Student: The target is an HPr domain-containing protein from Candidatus Pacearchaeota: MSNNFYERTVTINDPEGIHERPSGAIALLAREYLGRVELDYEGMTVNAKNDMFVQSLGGLYEHSITVRVSPEHDKAQKTLDKLTELISSEEMTSSSTLLLTANQVLRSN

The starting design is a 94-residue minibinder: QSFNDFLDFLDELDEEFIEFLREVFKRFLKYAKNPQAVRNFIRFFKRFSRYIIKLFPSDEVKEVVKKVEKFKDNKEKFQKEFVELLNLLYEKMQ

Structure prediction before any mutation:
Amino acid sequence: MSNNFYERTVTINDPEGIHERPSGAIALLAREYLGRVELDYEGMTVNAKNDMFVQSLGGLYEHSITVRVSPEHDKAQKTLDKLTELISSEEMTSSSTLLLTANQVLRSN
Amino acid sequence: QSFNDFLDFLDELDEEFIEFLREVFKRFLKYAKNPQAVRNFIRFFKRFSRYIIKLFPSDEVKEVVKKVEKFKDNKEKFQKEFVELLNLLYEKMQ
């Protein structure tokens, strides 16, 4: 089973890029899936459930980033869809749920 | 469950965290000519400067951290100085 996964590459459309607040939102969504969720940016892969690791990628406006969700499962596609929609959004930090996320993400690893 | 819990976790994995920081700094330096990237790097560095000092406890690193902590408003001149300081830190981590 070891290598079955879903992945999708999207463009970062938020002019501020993936800074601290979008990193928190990404991590919250990634934690909804019990399996592995990763981001691959410019050759660096990190656990997407940890906002510090997501922030460390330094994802830039108009650059591409790949979301990878494994193993394949009914909910994996939904998680991929939600994450790619968030990351490609021009306003990744518009939701009040972002405030809830940043303080809770660090225990998932 | 908090940022403090993450920091405690990092203390337990110092060797792995050092390698992680090397890759992070390498990526920051790759994009050092992009003003947005430099702004984001300064924000990242300020957030974690005390842990950088803990991992690389030298007078040079402490002076770099003191300079970055004084960067106000993230003005363009501080962005250029920050890139020079990142290069210094990266060389020390080799």

How does it sit?

Tutor: Its second and third helices face the target. Binder Phe20, Phe44 and Phe48 cover a largely nonpolar patch formed by target Met44, Met52, Phe53 and Ser56. Around it, binder Lys30, Arg43 and Arg47 pair with target Glu42, Glu16 and Asp51, respectively. All structures and binding outcomes here are computed estimates, and none has been measured.

Student: Each variant builds on the best design so far, the parent. Binder Asn40, in helix 3, only grazes target Glu16 and His19. Would N40D hurt the binder's grip?

Tutor: Yes, it is predicted to weaken binding. The variant has no reliable placement, so its contacts are unknown. A negative charge beside target Glu16 may be unwelcome.

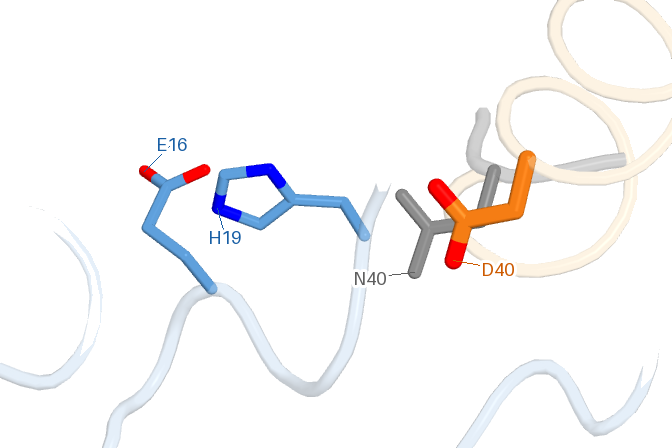
N40D near target Glu16 and His19, with the old side chain gray, the new one orange and target residues blue. Here and below, any dashes link polar atoms that lie close in one sampled model; the text follows the consensus of the predictions, so the two can differ.

Student: How does N40R, at that same lightly touching position, alter recognition of the target?

Tutor: Predicted recognition worsens sharply, with no dependable pose. Since both charges fare badly, the site may prefer an uncharged side chain. The starting design stays the parent.

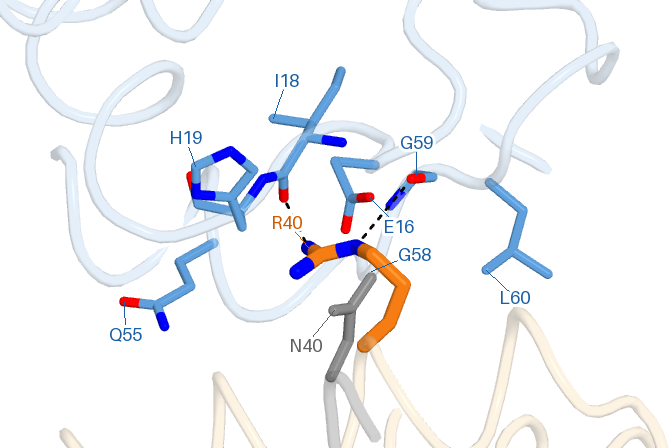
N40R near target Glu16, Ile18, His19 and Gly58.

Student: Binder Gln36 hydrogen-bonds to the backbone of target Pro15 and Tyr61, Arg43 pairs with target Glu16, and Arg47 engages target Asp51 and Gln55. Binder Phe6 has no steady partner. What's the effect of F6V+Q36N+R43M+R47K?

Tutor: Negative, by prediction. The pose is uncertain. Methionine cannot form a salt bridge and asparagine has less reach than glutamine, but no single swap can be blamed.

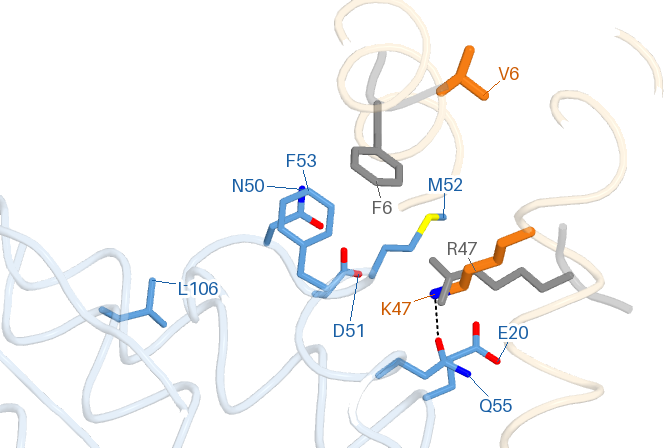
R47K and F6V, with target Glu20, Asp51, Met52 and Gln55.

Student: Binder Phe20 rests on target Met44, Phe53 and Ser56, and Ala37 on target Leu60. Binder Phe3 and Phe28 make no lasting contact. Would you expect F3A+F20Q+F28W+A37K to loosen the hold?

Tutor: Yes, the modelled hold loosens greatly, and no clear pose emerges. Resizing the aromatics at binder positions 3 and 28 could disturb the binder's own packing, though the swaps are not separated.

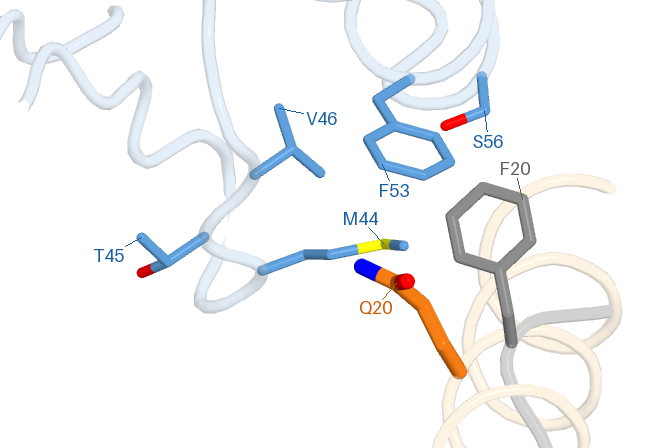
F20Q overlaid on the parent's pose, near target Met44, Phe53 and Ser56.

Student: Binder Arg27 touches target Glu42 and Met44, Arg47 bonds to target Asp51 and Gln55, and Phe48 lies against target Met52. With Phe3 changed too, does F3L+R27I+R47Y+F48Y outperform the parent?

Tutor: No, it is predicted to underperform badly, with its placement unresolved. Removing both arginines probably costs polar bonds along an acidic rim.

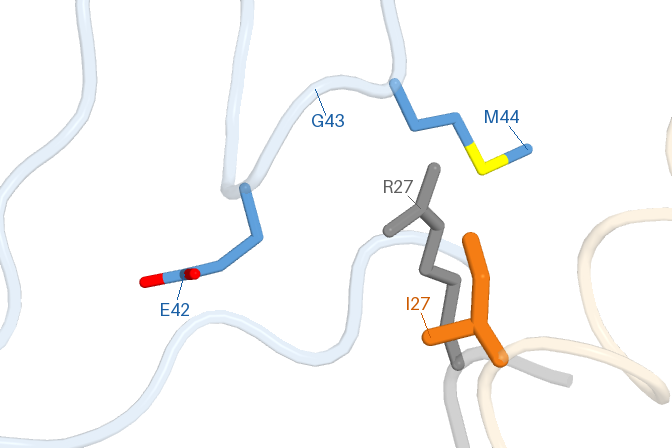
R27I overlaid on the parent's pose, near target Glu42, Gly43 and Met44.

Student: Binder Asp5 has no steady partner, Phe20 covers the nonpolar patch, Ala37 meets target Leu60, and Asn40 brushes target Glu16 and His19. Is D5S+F20Q+A37K+N40M likely to be harmful?

Tutor: No, it is predicted to be beneficial, and it becomes the parent. The pose shifts. Binder Lys37 keeps target Leu60, hydrogen-bonds to target Tyr41 and pairs with target Glu42, which binder Lys30 and Tyr31 release. Binder Met40 nestles against target Ile18, His19 and Gly58, fitting a preference for an uncharged chain. Binder Gln20 retains only target Phe53, which binder Phe17 now also touches, and binder Arg43 gains target His19 and Glu20. F20Q and A37K were also in a variant that fared badly, so context matters and the credit is shared.

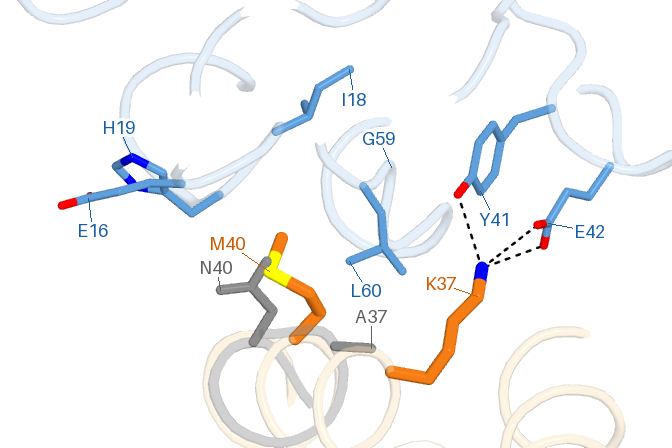
N40M and A37K among target Ile18, His19, Tyr41, Glu42 and Leu60.

Student: Binder Lys37 now reaches target Tyr41, Glu42 and Leu60. Would K37A hurt the grip?

Tutor: Yes, predicted binding weakens greatly, and the pose becomes unreliable. This lone swap shows that the present parent depends on the lysine, probably because alanine has neither the reach nor the charge to engage target Glu42.

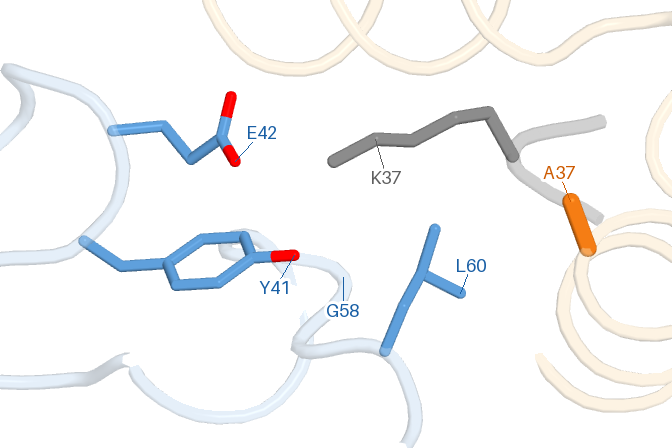
K37A near target Tyr41, Glu42 and Leu60.

Student: Binder Glu23 and Val24 touch target Met44, and Val24 also meets target Ser56. Binder Arg39 skims target Glu16, while Arg47 holds target Asp51 and Gln55. How does E23G+V24E+R39H+R47E alter recognition?

Tutor: It worsens greatly in the prediction, leaving no trustworthy pose. There are several suspects: glycine destabilises helices, binder Glu24 brings charge to a nonpolar patch, and binder Glu47 would face the like charge of target Asp51.

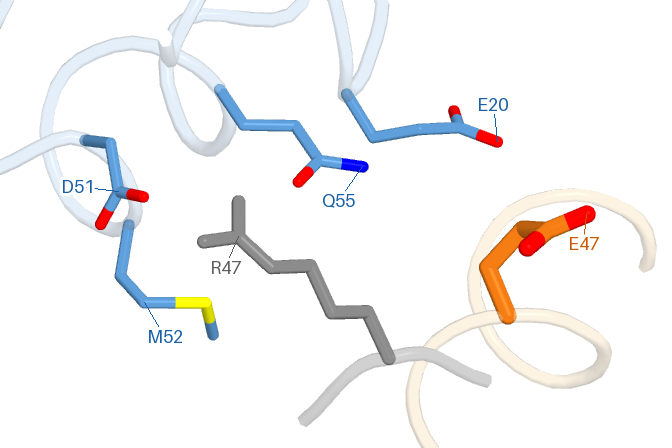
R47E overlaid on the parent's pose, near target Glu20, Asp51 and Gln55.

Student: Binder Glu12 just reaches target Asn50, Phe17 leans on target Phe53, Lys37 pairs with target Glu42, and Phe44 covers target Met52, Gln55 and Ser56. What's the effect of E12T+F17V+K37L+F44L?

Tutor: Strongly negative, as computed, with no settled placement. Losing the lysine's charge may be enough, and the smaller side chains at binder positions 17 and 44 probably cover the patch less well.

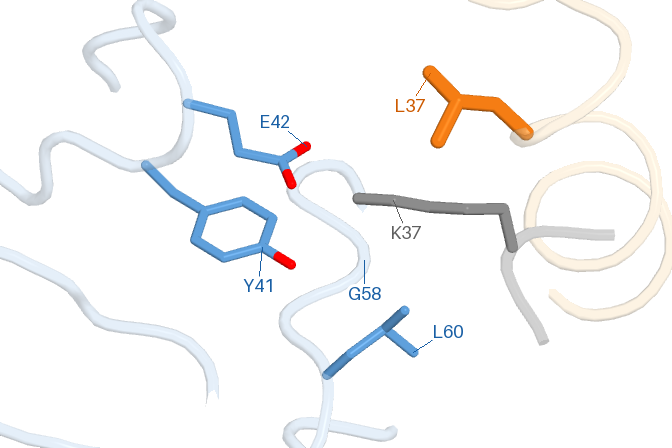
K37L overlaid on the parent's pose, near target Tyr41, Glu42 and Leu60.

Student: Binder Arg47 makes a salt bridge to target Asp51 and a hydrogen bond to target Gln55. Would you expect R47W to loosen the hold?

Tutor: Yes, it is expected to loosen considerably. The tryptophan lies against target Glu20 and Met52, but both polar bonds are gone. Nonpolar bulk apparently cannot replace a positive, hydrogen-bonding group here.

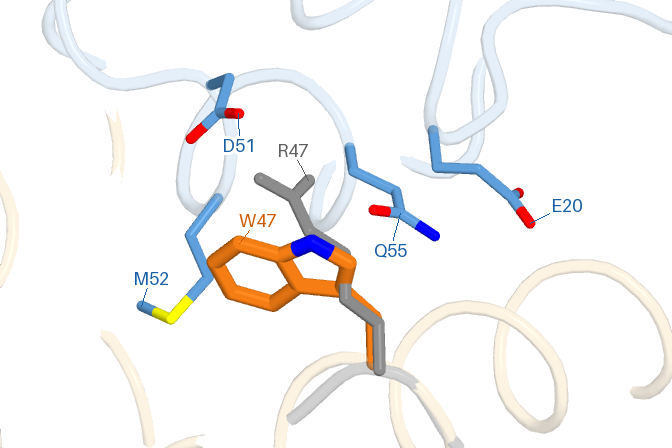
R47W among target Glu20, Asp51, Met52 and Gln55.

Student: Binder Lys37 engages target Glu42, Met40 sits on target Ile18, His19 and Gly58, Arg43 bonds to target His19 and Glu20, and Phe48 touches target Met52. Does K37R+M40L+R43A+F48N outperform the parent?

Tutor: No, it falls far short in the prediction, and its pose is undetermined. The first two swaps are chemically mild, so the lost arginine and aromatic ring are likelier causes, though neither is isolated.

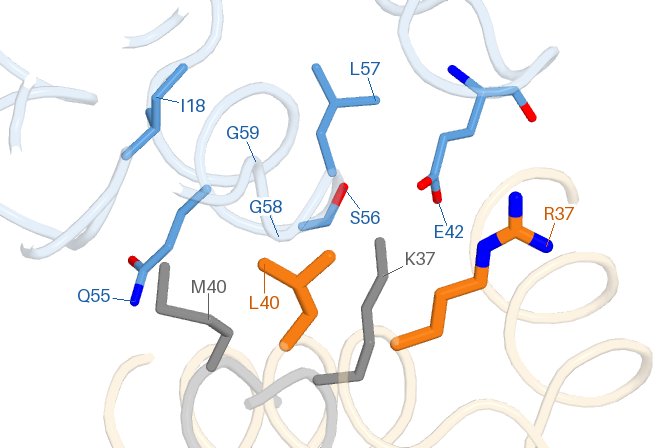
M40L and K37R overlaid on the parent's pose, near target Ile18, Glu42 and Gly58.

Student: Binder Glu23, Val24 and Arg27 surround target Met44, Arg27 also bonds to the backbone of target Glu42, and Gln36 touches target Leu60. Is E23I+V24S+R27Y+Q36I likely to be harmful?

Tutor: Yes, it is predicted to be very harmful, with no credible pose. Serine offers less nonpolar surface than valine, and tyrosine lacks arginine's charge and flexibility. Either could contribute.

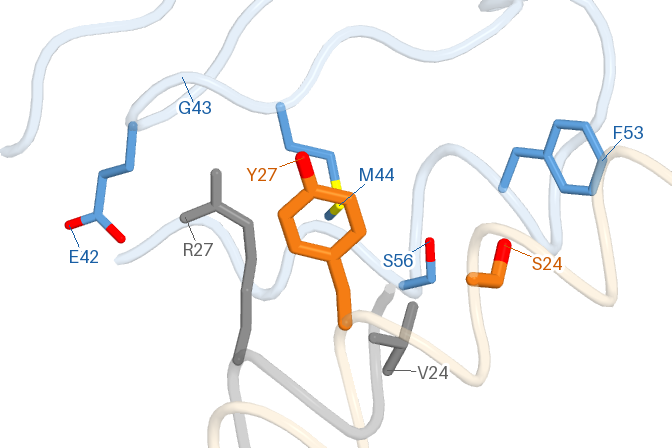
R27Y and V24S overlaid on the parent's pose, near target Glu42, Met44 and Ser56.

Student: Binder Arg43 rests on and hydrogen-bonds to target His19, and pairs with target Glu20. Would R43K hurt the grip?

Tutor: Yes, modelled binding drops steeply, and the pose is no longer clear. Lysine keeps the charge, so the site probably needs arginine's longer reach and flat guanidinium group, which donates hydrogen bonds in several directions.

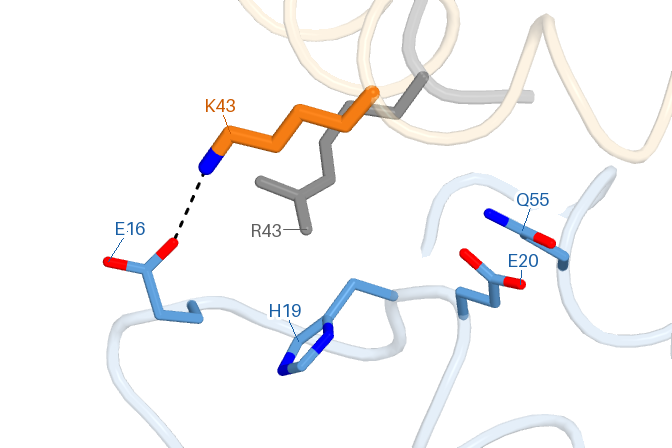
R43K near target Glu16, His19 and Glu20.

Student: Binder Glu16 has no steady partner, Gln36 meets target Leu60, Arg43 holds target His19 and Glu20, and Phe44 spans target Met52, Gln55 and Ser56. How does E16M+Q36E+R43N+F44A alter recognition?

Tutor: Predicted recognition is far worse, without a dependable placement. Losing the arginine could suffice, and alanine at binder position 44 would probably leave a gap over the patch.

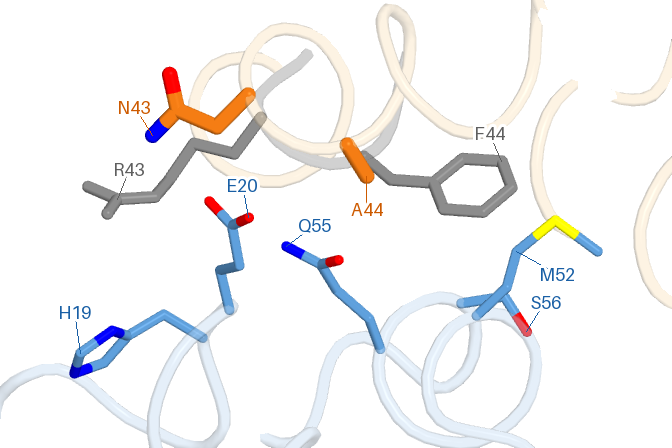
R43N and F44A near target His19, Glu20, Met52 and Ser56.

Student: Binder Asn74 is in a loop and makes no steady target contact. What's the effect of N74D?

Tutor: Strongly positive, by prediction, so this is the new parent. The aspartate has no steady target contact either, yet the interface rearranges. Binder Glu16 pairs with target Arg36, and binder Gln20 bonds to the backbone of target Thr45 and touches target Val46. Binder Arg27 trades its bond to the backbone of target Glu42 for a salt bridge with that side chain. Binder Gln36 leaves target Leu60, and binder Lys37 loses target Tyr41. The contacts don't explain how a remote swap brings this about.

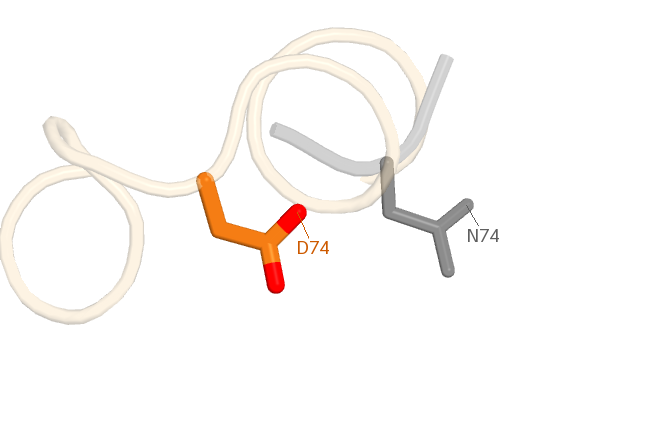
N74D, with the old binder overlaid on the new pose and no target residue close enough to draw.

Student: Binder Gln20 now bonds to the backbone of target Thr45 and Asn47. Binder Arg27 pairs with target Glu42, Arg43 with target Glu16 and Glu20, and Arg47 with target Asp51. Would you expect Q20N+R27Q+R43W+R47K to loosen the hold?

Tutor: Yes, the computed hold is much looser, and the pose is in doubt. The swaps shorten the glutamine and replace arginines along the acidic rim, probably breaking up the polar network, though their shares are unknown.

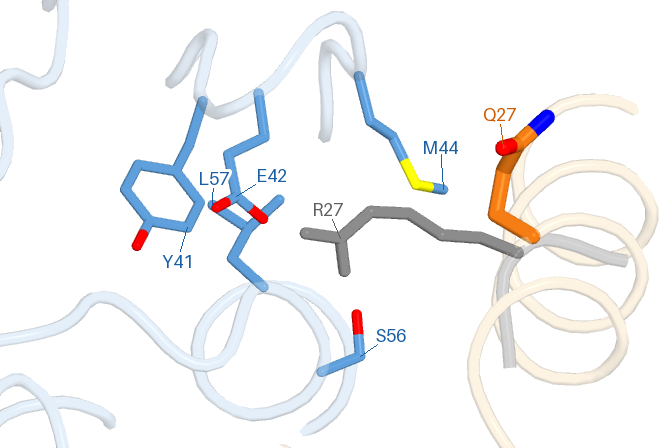
R27Q overlaid on the parent's pose, near target Glu42, Met44, Ser56 and Leu57.

Student: Binder Glu16 pairs with target Arg36, Val24 sits on target Met44, Phe53 and Ser56, and binder Phe48 and Tyr51 touch target Met52. Does E16W+V24Q+F48Y+Y51W outperform the parent?

Tutor: No, it is predicted to do far worse, with no firm placement. Possible causes include the lost salt bridge, a polar amide on the patch and crowding around target Met52.

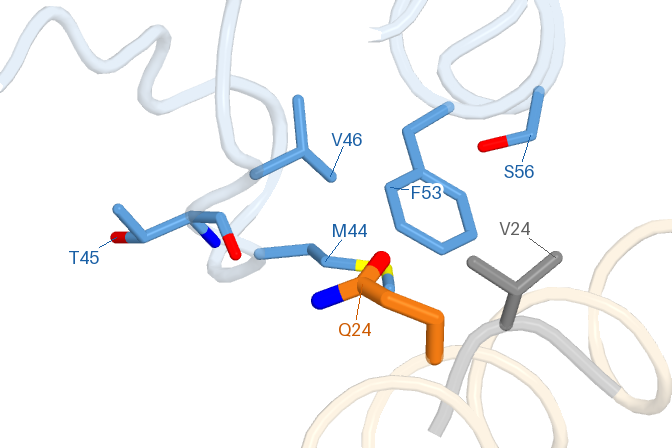
V24Q overlaid on the parent's pose, near target Met44, Phe53 and Ser56.

Student: Which design is best overall?

Tutor: The one carrying D5S+F20Q+A37K+N40M+N74D, which has a confidently modelled interface and is predicted to bind far better than the start. Its sequence is: QSFNSFLDFLDELDEEFIEQLREVFKRFLKYAKNPQKVRMFIRFFKRFSRYIIKLFPSDEVKEVVKKVEKFKDDKEKFQKEFVELLNLLYEKMQ

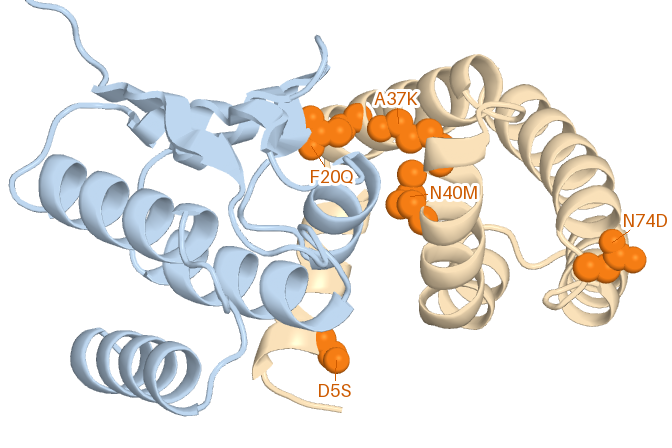
The final complex, with the target pale blue, the binder pale orange and side chains that differ from the start as orange spheres.

Student: So what does this target want from a binder?

Tutor: The predictions favor a nonpolar centre with a charged rim. Binder Phe17, Leu21, Val24, Phe44, Phe48 and Tyr51 cover target Met44, Met52, Phe53 and Ser56. Uncharged Met40 sits by target Gly58, and Gln20 bonds to the target's backbone.

At the rim, they favor long positive side chains: binder Arg27 and Lys37 for target Glu42, Arg43 for target Glu16 and Glu20, and Arg47 for target Asp51. Binder Asp8 and Glu16 supply negative partners for target Arg31 and Arg36. Single swaps give the firmest support to binder Lys37, Arg43, Arg47 and, for unclear reasons, Asp74.

They argue against a charge at binder position 40, removing the positive charge at 37 or 47, and even lysine at 43. Shrinking the central side chains or making Val24 polar also looks unfavorable, though that evidence comes only from combined swaps.